# Nanobody variants against an acidic helical site on a histidine kinase

The helical site on this histidine kinase mixes acidic side chains with leucines and small polar residues. A binder has to cover the nonpolar surface while leaving each nearby carboxylate either solvated or paired with a polar partner.

Target sequence: MIEKQFIKEDVPVAKVKIQSAEELMLLAHQALKDGDYDELASLAGSIRNISEDLVRMNNLGKLIEVASKLQKKSGVRLELVTRTERTETIEY

Starting nanobody (VHH): QLQLVESGGGLVQAGGSMRLSCAASGTSGLKRAGWHRQAPGKQRELVAKIYKGRIIYDDSVKGRFTISRDNTKNTVYLQMNSLKVEDTAVYYCAAIDANPPRELYWGQGTQVTVSS

In silico complex, binder last:
Amino acid sequence: MIEKQFIKEDVPVAKVKIQSAEELMLLAHQALKDGDYDELASLAGSIRNISEDLVRMNNLGKLIEVASKLQKKSGVRLELVTRTERTETIEY
Amino acid sequence: QLQLVESGGGLVQAGGSMRLSCAASGTSGLKRAGWHRQAPGKQRELVAKIYKGRIIYDDSVKGRFTISRDNTKNTVYLQMNSLKVEDTAVYYCAAIDANPPRELYWGQGTQVTVSS
């Protein structure tokens, strides 16, 4: 459920990143079969960069979900600060 | 940084033809160039690509669509013939710069609507 893995604002960008990663993986597979290891290494670097972005975006989505549940149960508001230059408020 | 701008979309009757263009800027050349499409409620899917001189078409468009490129204009084309209603989608250009890094860049998309 991609819509549950990311904050709402990130879902469209996450979908494009996932589609990009899928295409890069197909190209990397072809590069490996061709024995083009320089190309394979370059494609792997790009796949890694997208994967790191997706990890950060997914972690933010998970943290917001947890914070929302905590706010409902306890009334404590939490502020999250992210490396992506987005700040979510958490009150404790 | 590589930028892609699609043009040429619009409304066309079934059985008709249409040519899409994708102008690439911010690069000296493309390692990979291709077209993808996304119908309402569906995943974006490959239509055609050129990679290292290899051309690959999705089976649903073979014989009807032709991908080509003009390296002097740094432009990628999709000639679509014998269009069907099921070809209706937003068409996206996607490309990888000839120079590292090997990142896949996407255009904004152009709507193609095939009416019966």

Numbering is sequential along each chain, with no antibody scheme. All structures, and all gains and losses in binding, are computed rather than measured. Each variant is built on the running best, initially the starting design, and compared with it.

## Basic side chains of the binding loops

With K49N + K52Y, computed binding goes down. In the starting design, these CDR2 lysines form salt bridges, K49 with target E23 and K52 with target D36. The variant has no reliable pose. Removing both positive charges is a plausible cause, although the pair does not separate their effects.

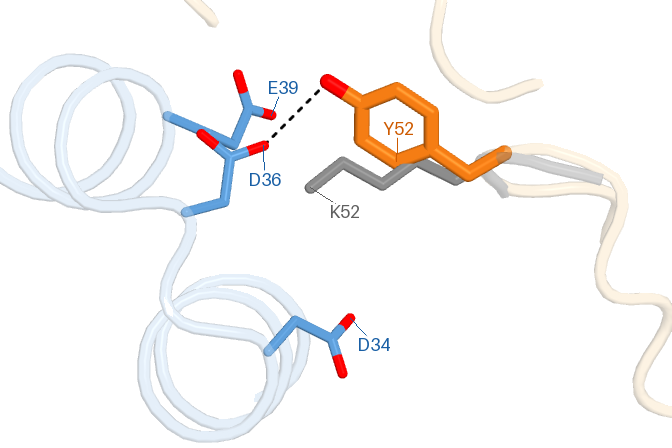
K52Y near target D34, D36 and E39, with the old side chain in gray, the new one in orange and target residues in blue. Here and below, any dashes link polar atoms that lie close in one sampled model; only those that persist from model to model count as bonds in the text.

R102Y lowers predicted affinity. In CDR3, R102 lies against target E39, S42 and L43, forms a salt bridge with E39 and makes a backbone hydrogen bond to S46. The tyrosine's contacts are uncertain, but its rigid ring may fit poorly where the flexible arginine lies.

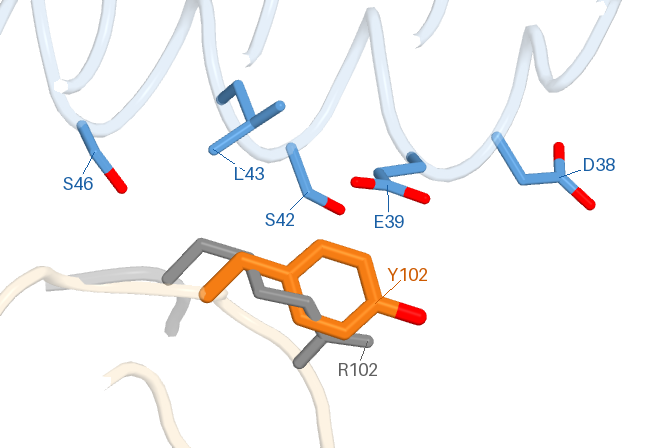
R102Y beside target D38, E39, S42, L43 and S46.

For K49G, the modelled interaction gets weaker. Glycine removes the side chain that pairs with target E23, and the complex cannot be placed with confidence. This single replacement suggests that the salt bridge matters, although added backbone flexibility could also contribute.

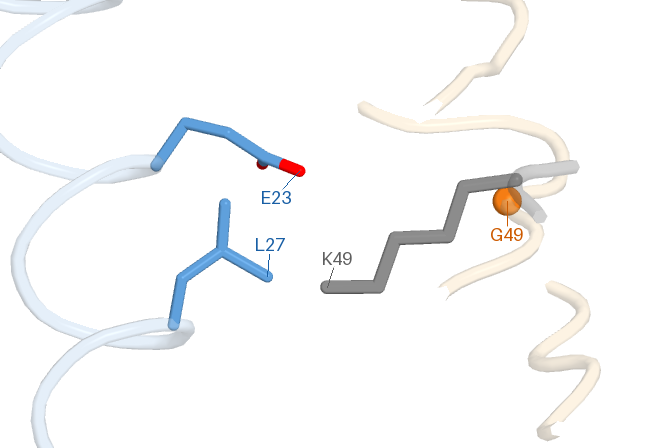
K49G with target E23 and L27.

K31A is expected to reduce affinity. The CDR1 lysine forms a salt bridge with target E39, which alanine cannot make. Without a dependable pose, it is unclear whether the cost comes from that contact or from alanine's effect on the loop.

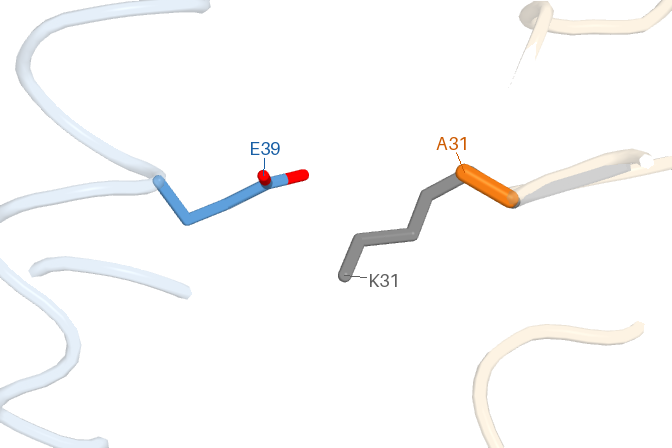
K31A near target E39, with the variant laid onto the earlier design's pose.

Predicted affinity decreases with K52Y alone. The lysine's partner is D36, in a target loop, and no trustworthy arrangement emerges for the tyrosine variant. A neutral ring appears to be a poor substitute for a positive charge here, even with binder K49 intact.

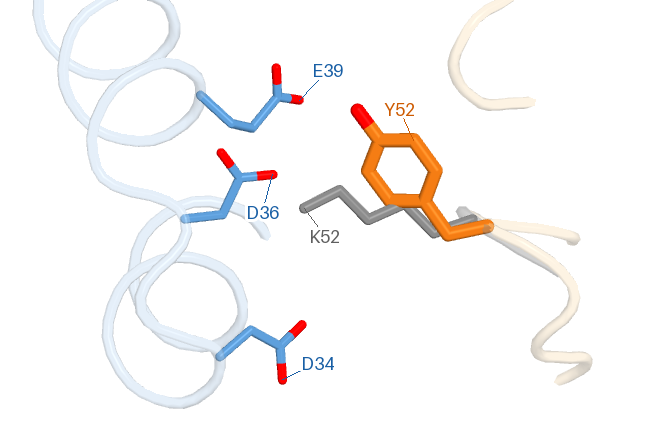
K52Y overlaid on the earlier design's pose, with target D34, D36 and E39.

With R102S + L104D in CDR3, predicted affinity is lower. Serine is too short to reproduce the arginine's packing, while aspartate replaces a leucine that rests against target S20 and E23. The new contacts are unresolved, so lost packing and repulsion from E23 are both possible explanations. The starting design remains the running best.

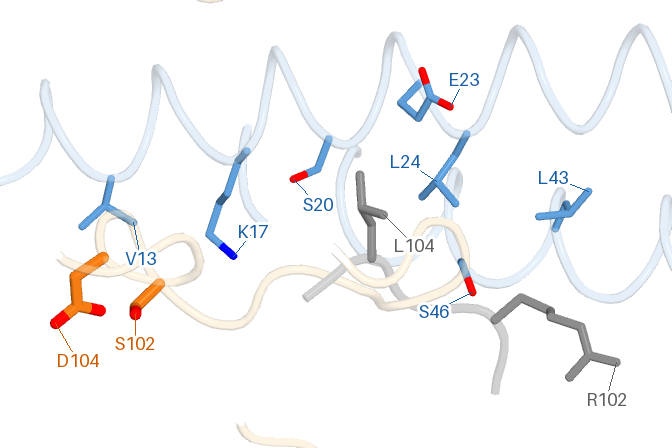
R102S + L104D on the earlier design's pose, with target V13, K17, S20, E23, L24, L43 and S46.

## Packing around target L27, Q30 and L43

R54Y + R102L makes computed binding go up, and the variant becomes the running best. In CDR2, Y54 exchanges the arginine's salt bridge with target D34 for a hydrogen bond, and packs against Q30 and D34. Binder L102 gives up the salt bridge with target E39 but keeps the packing on E39, S42 and L43 and the backbone hydrogen bond to S46.

Elsewhere, binder K31, R32 and Y51 gain packing against target E39, L27 and Q30, respectively. An aliphatic side chain thus seems sufficient at position 102, although neither replacement can take the credit alone.

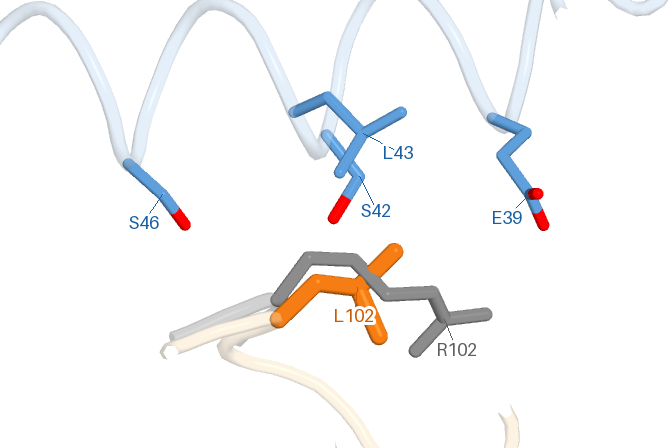
R102L with target E39, S42, L43 and S46.

The modelled interaction gets much weaker with Y54T + L102H. No pose is firm enough to show the new contacts. Threonine may be too short to reach target Q30 and D34 as tyrosine does, and histidine puts a polar ring where leucine meets target L43. Either could account for the loss.

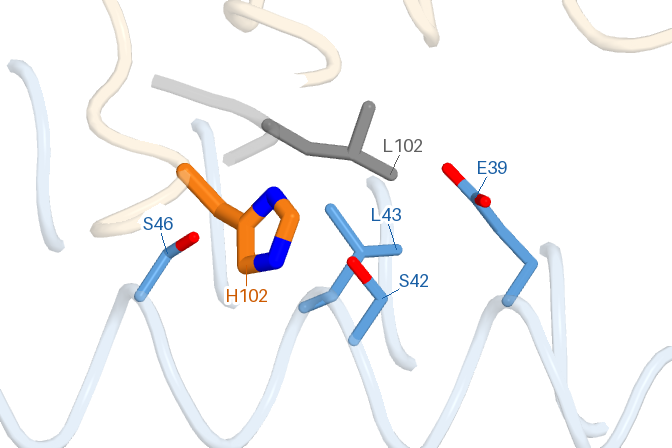
L102H beside target E39, S42, L43 and S46.

R32H decreases predicted affinity. In CDR1, R32 packs against target E23 and L27 and forms a salt bridge with E23. Histidine keeps only the L27 contact, and binder I96 also comes to rest against L27. The added packing apparently does not compensate for losing the contacts with E23.

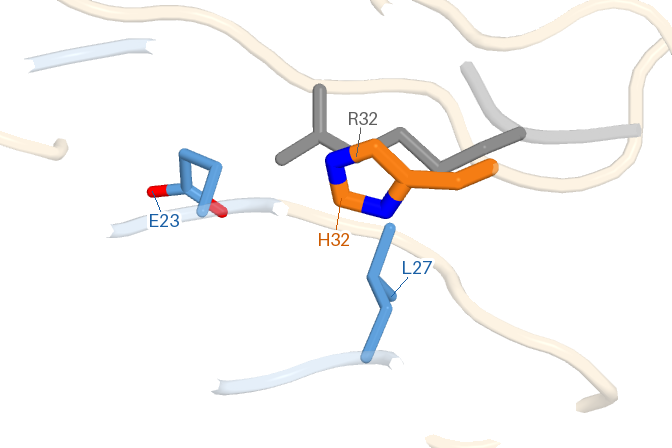
R32H with target E23 and L27.

With P100R + L102A, computed binding goes down sharply. Binder P100 only grazes target S42, whereas L102 covers E39, S42 and L43. The variant's placement is uncertain. Alanine probably leaves that patch underfilled, and removing proline may loosen CDR3.

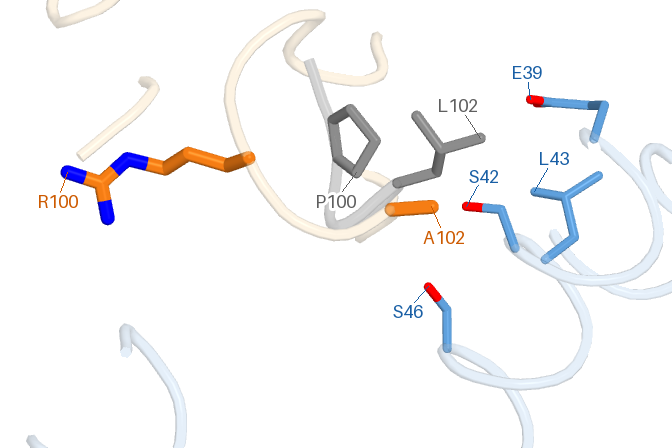
P100R + L102A near target E39, S42, L43 and S46.

Y51K is expected to reduce affinity greatly. This CDR2 tyrosine packs against target L27, Q30 and E39 and hydrogen bonds to E39. The lysine variant yields no reliable pose, which suggests that a complementary charge cannot replace the ring's broad surface and its hydroxyl group.

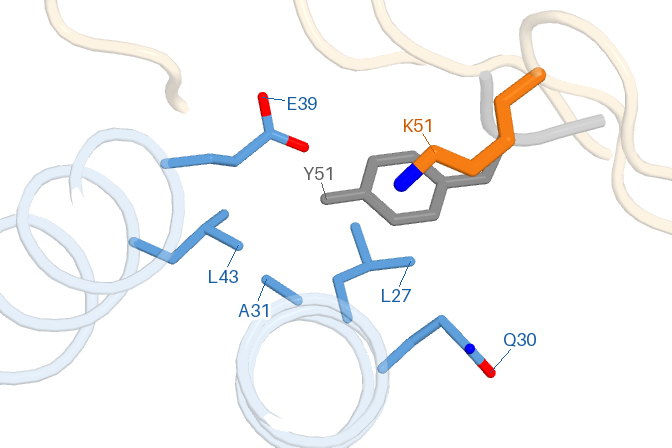
Y51K superimposed on the earlier design's pose, with target L27, Q30, A31, E39 and L43.

## The carboxylates of target D34 and E39

Predicted affinity increases with K31T + Y54R. Binder T31 makes no steady target contact, giving up the lysine's packing and salt bridge with E39. The restored R54 forms its salt bridge with target D34 in place of the tyrosine's packing and hydrogen bond. Binder R32 leaves target E23 and L27 to pair with E39, while binder P101 and L104 gain packing against target G45 and L24, respectively.

R32 taking over E39 may explain why losing K31 is tolerated here, unlike in K31A, but the backgrounds differ and neither replacement is isolated. The running best now carries K31T + R102L relative to the start.

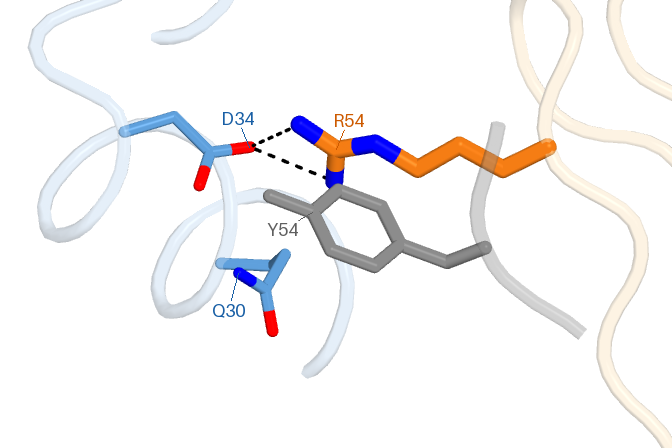
Y54R with target Q30 and D34.

## The helix face around target E23

K49L makes predicted affinity much lower. Leucine cannot form the lysine's salt bridge with target E23, and the model settles on no clear binding mode. Together with K49G, this suggests that the position needs a positive charge, for which nonpolar bulk is no substitute.

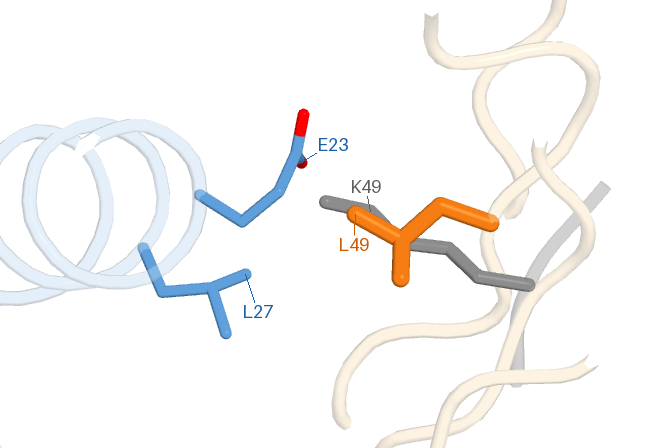
K49L beside target E23 and L27.

For K49N + L104T, the modelled interaction gets far weaker. Asparagine removes the charge facing target E23, and threonine shortens a side chain that packs against S20, E23 and L24. The new geometry is undetermined. The result agrees with the other K49 replacements, so the share due to L104T is unknown.

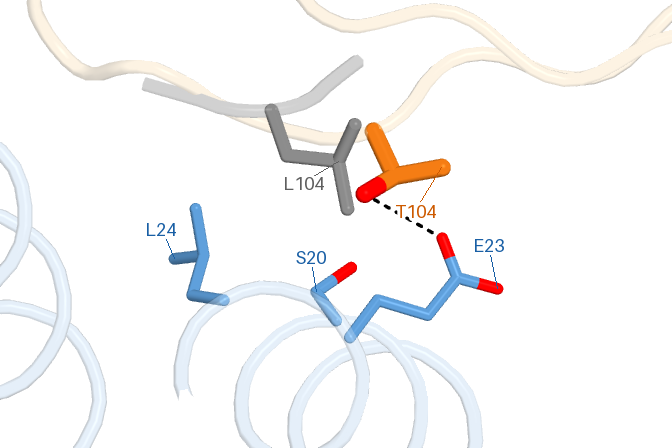
L104T with target S20, E23 and L24.

Computed binding goes down steeply with L104K. Although target E23 is nearby, the leucine also contacts S20 and the nonpolar L24. The variant has no dependable pose, but the loss suggests that this position serves mainly for hydrophobic packing, consistent with the variants containing L104D and L104T.

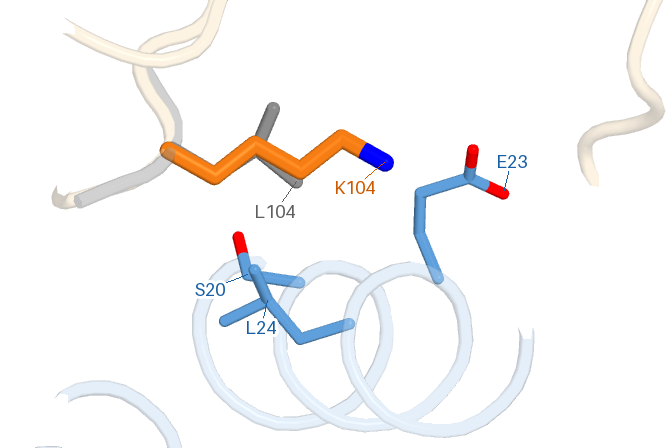
L104K laid onto the earlier design's pose, with target S20, E23 and L24.

R32Y is expected to enhance affinity, and it is carried forward. In the running best, R32 forms a salt bridge with target E39. Tyrosine instead hydrogen bonds to E23 and packs against E23 and L27. Binder Y51 gains packing against target Q30 and E39, while binder P101 loses its contact with target G45. Tyrosine probably suits this position because it both covers L27 and reaches E23, whereas histidine, in an earlier background, contacts only L27.

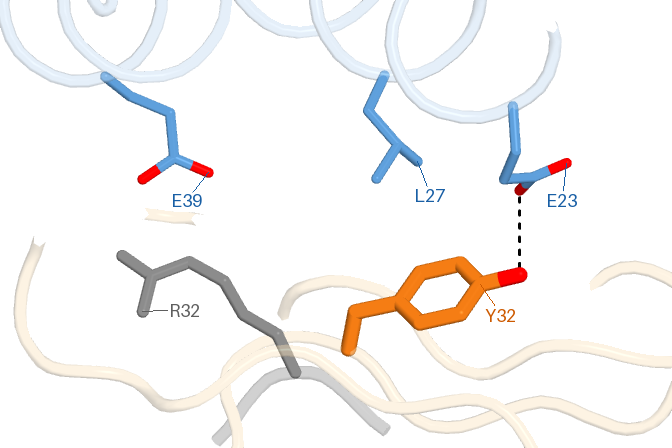
R32Y with target E23, L27 and E39.

## The interface as a whole

The best design overall carries K31T + R32Y + R102L. Its predicted affinity is much higher than that of the starting design, and its interface is modelled with moderate confidence.

Final sequence: QLQLVESGGGLVQAGGSMRLSCAASGTSGLTYAGWHRQAPGKQRELVAKIYKGRIIYDDSVKGRFTISRDNTKNTVYLQMNSLKVEDTAVYYCAAIDANPPLELYWGQGTQVTVSS

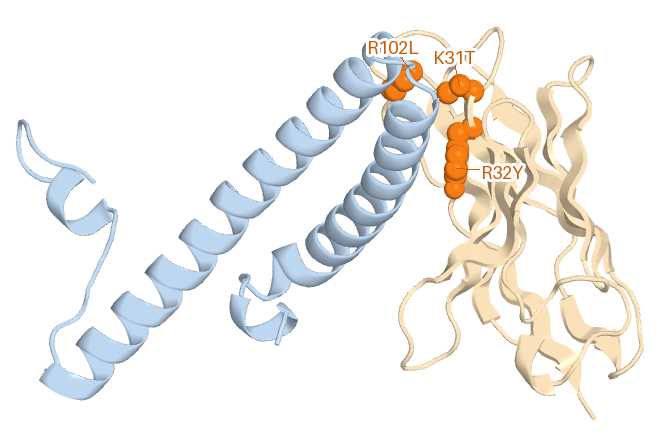
The final complex, with the target in pale blue, the binder in pale orange and the side chains that differ from the start as orange spheres.

The predictions favor a binder with positive charges in CDR2: K49 for target E23, K52 for D36 and E39, and R54 for D34, although tyrosine is also accommodated at 54. They favor tyrosines at binder positions 32 and 51, where the rings cover target L27 and hydrogen bonds reach E23 and E39, respectively. In CDR3, they favor leucine at 102 against target E39, S42 and L43, and at 104 against S20, E23 and L24. Binder position 31 needs no direct contact in the final setting. The framework adds R44 against target Q19 and W106 against V16 and S20, though no variant tests either.

The computed results argue against removing the charge at binder positions 49 or 52, replacing Y51 with lysine, using histidine at 32 or placing a charge at 104. Rings and very small side chains at 102 also look unfavorable, though mostly on evidence from paired replacements. On this acidic surface, positive charge is predicted to help at particular salt bridges, while the positions covering the target's leucines are better served by tyrosine or leucine.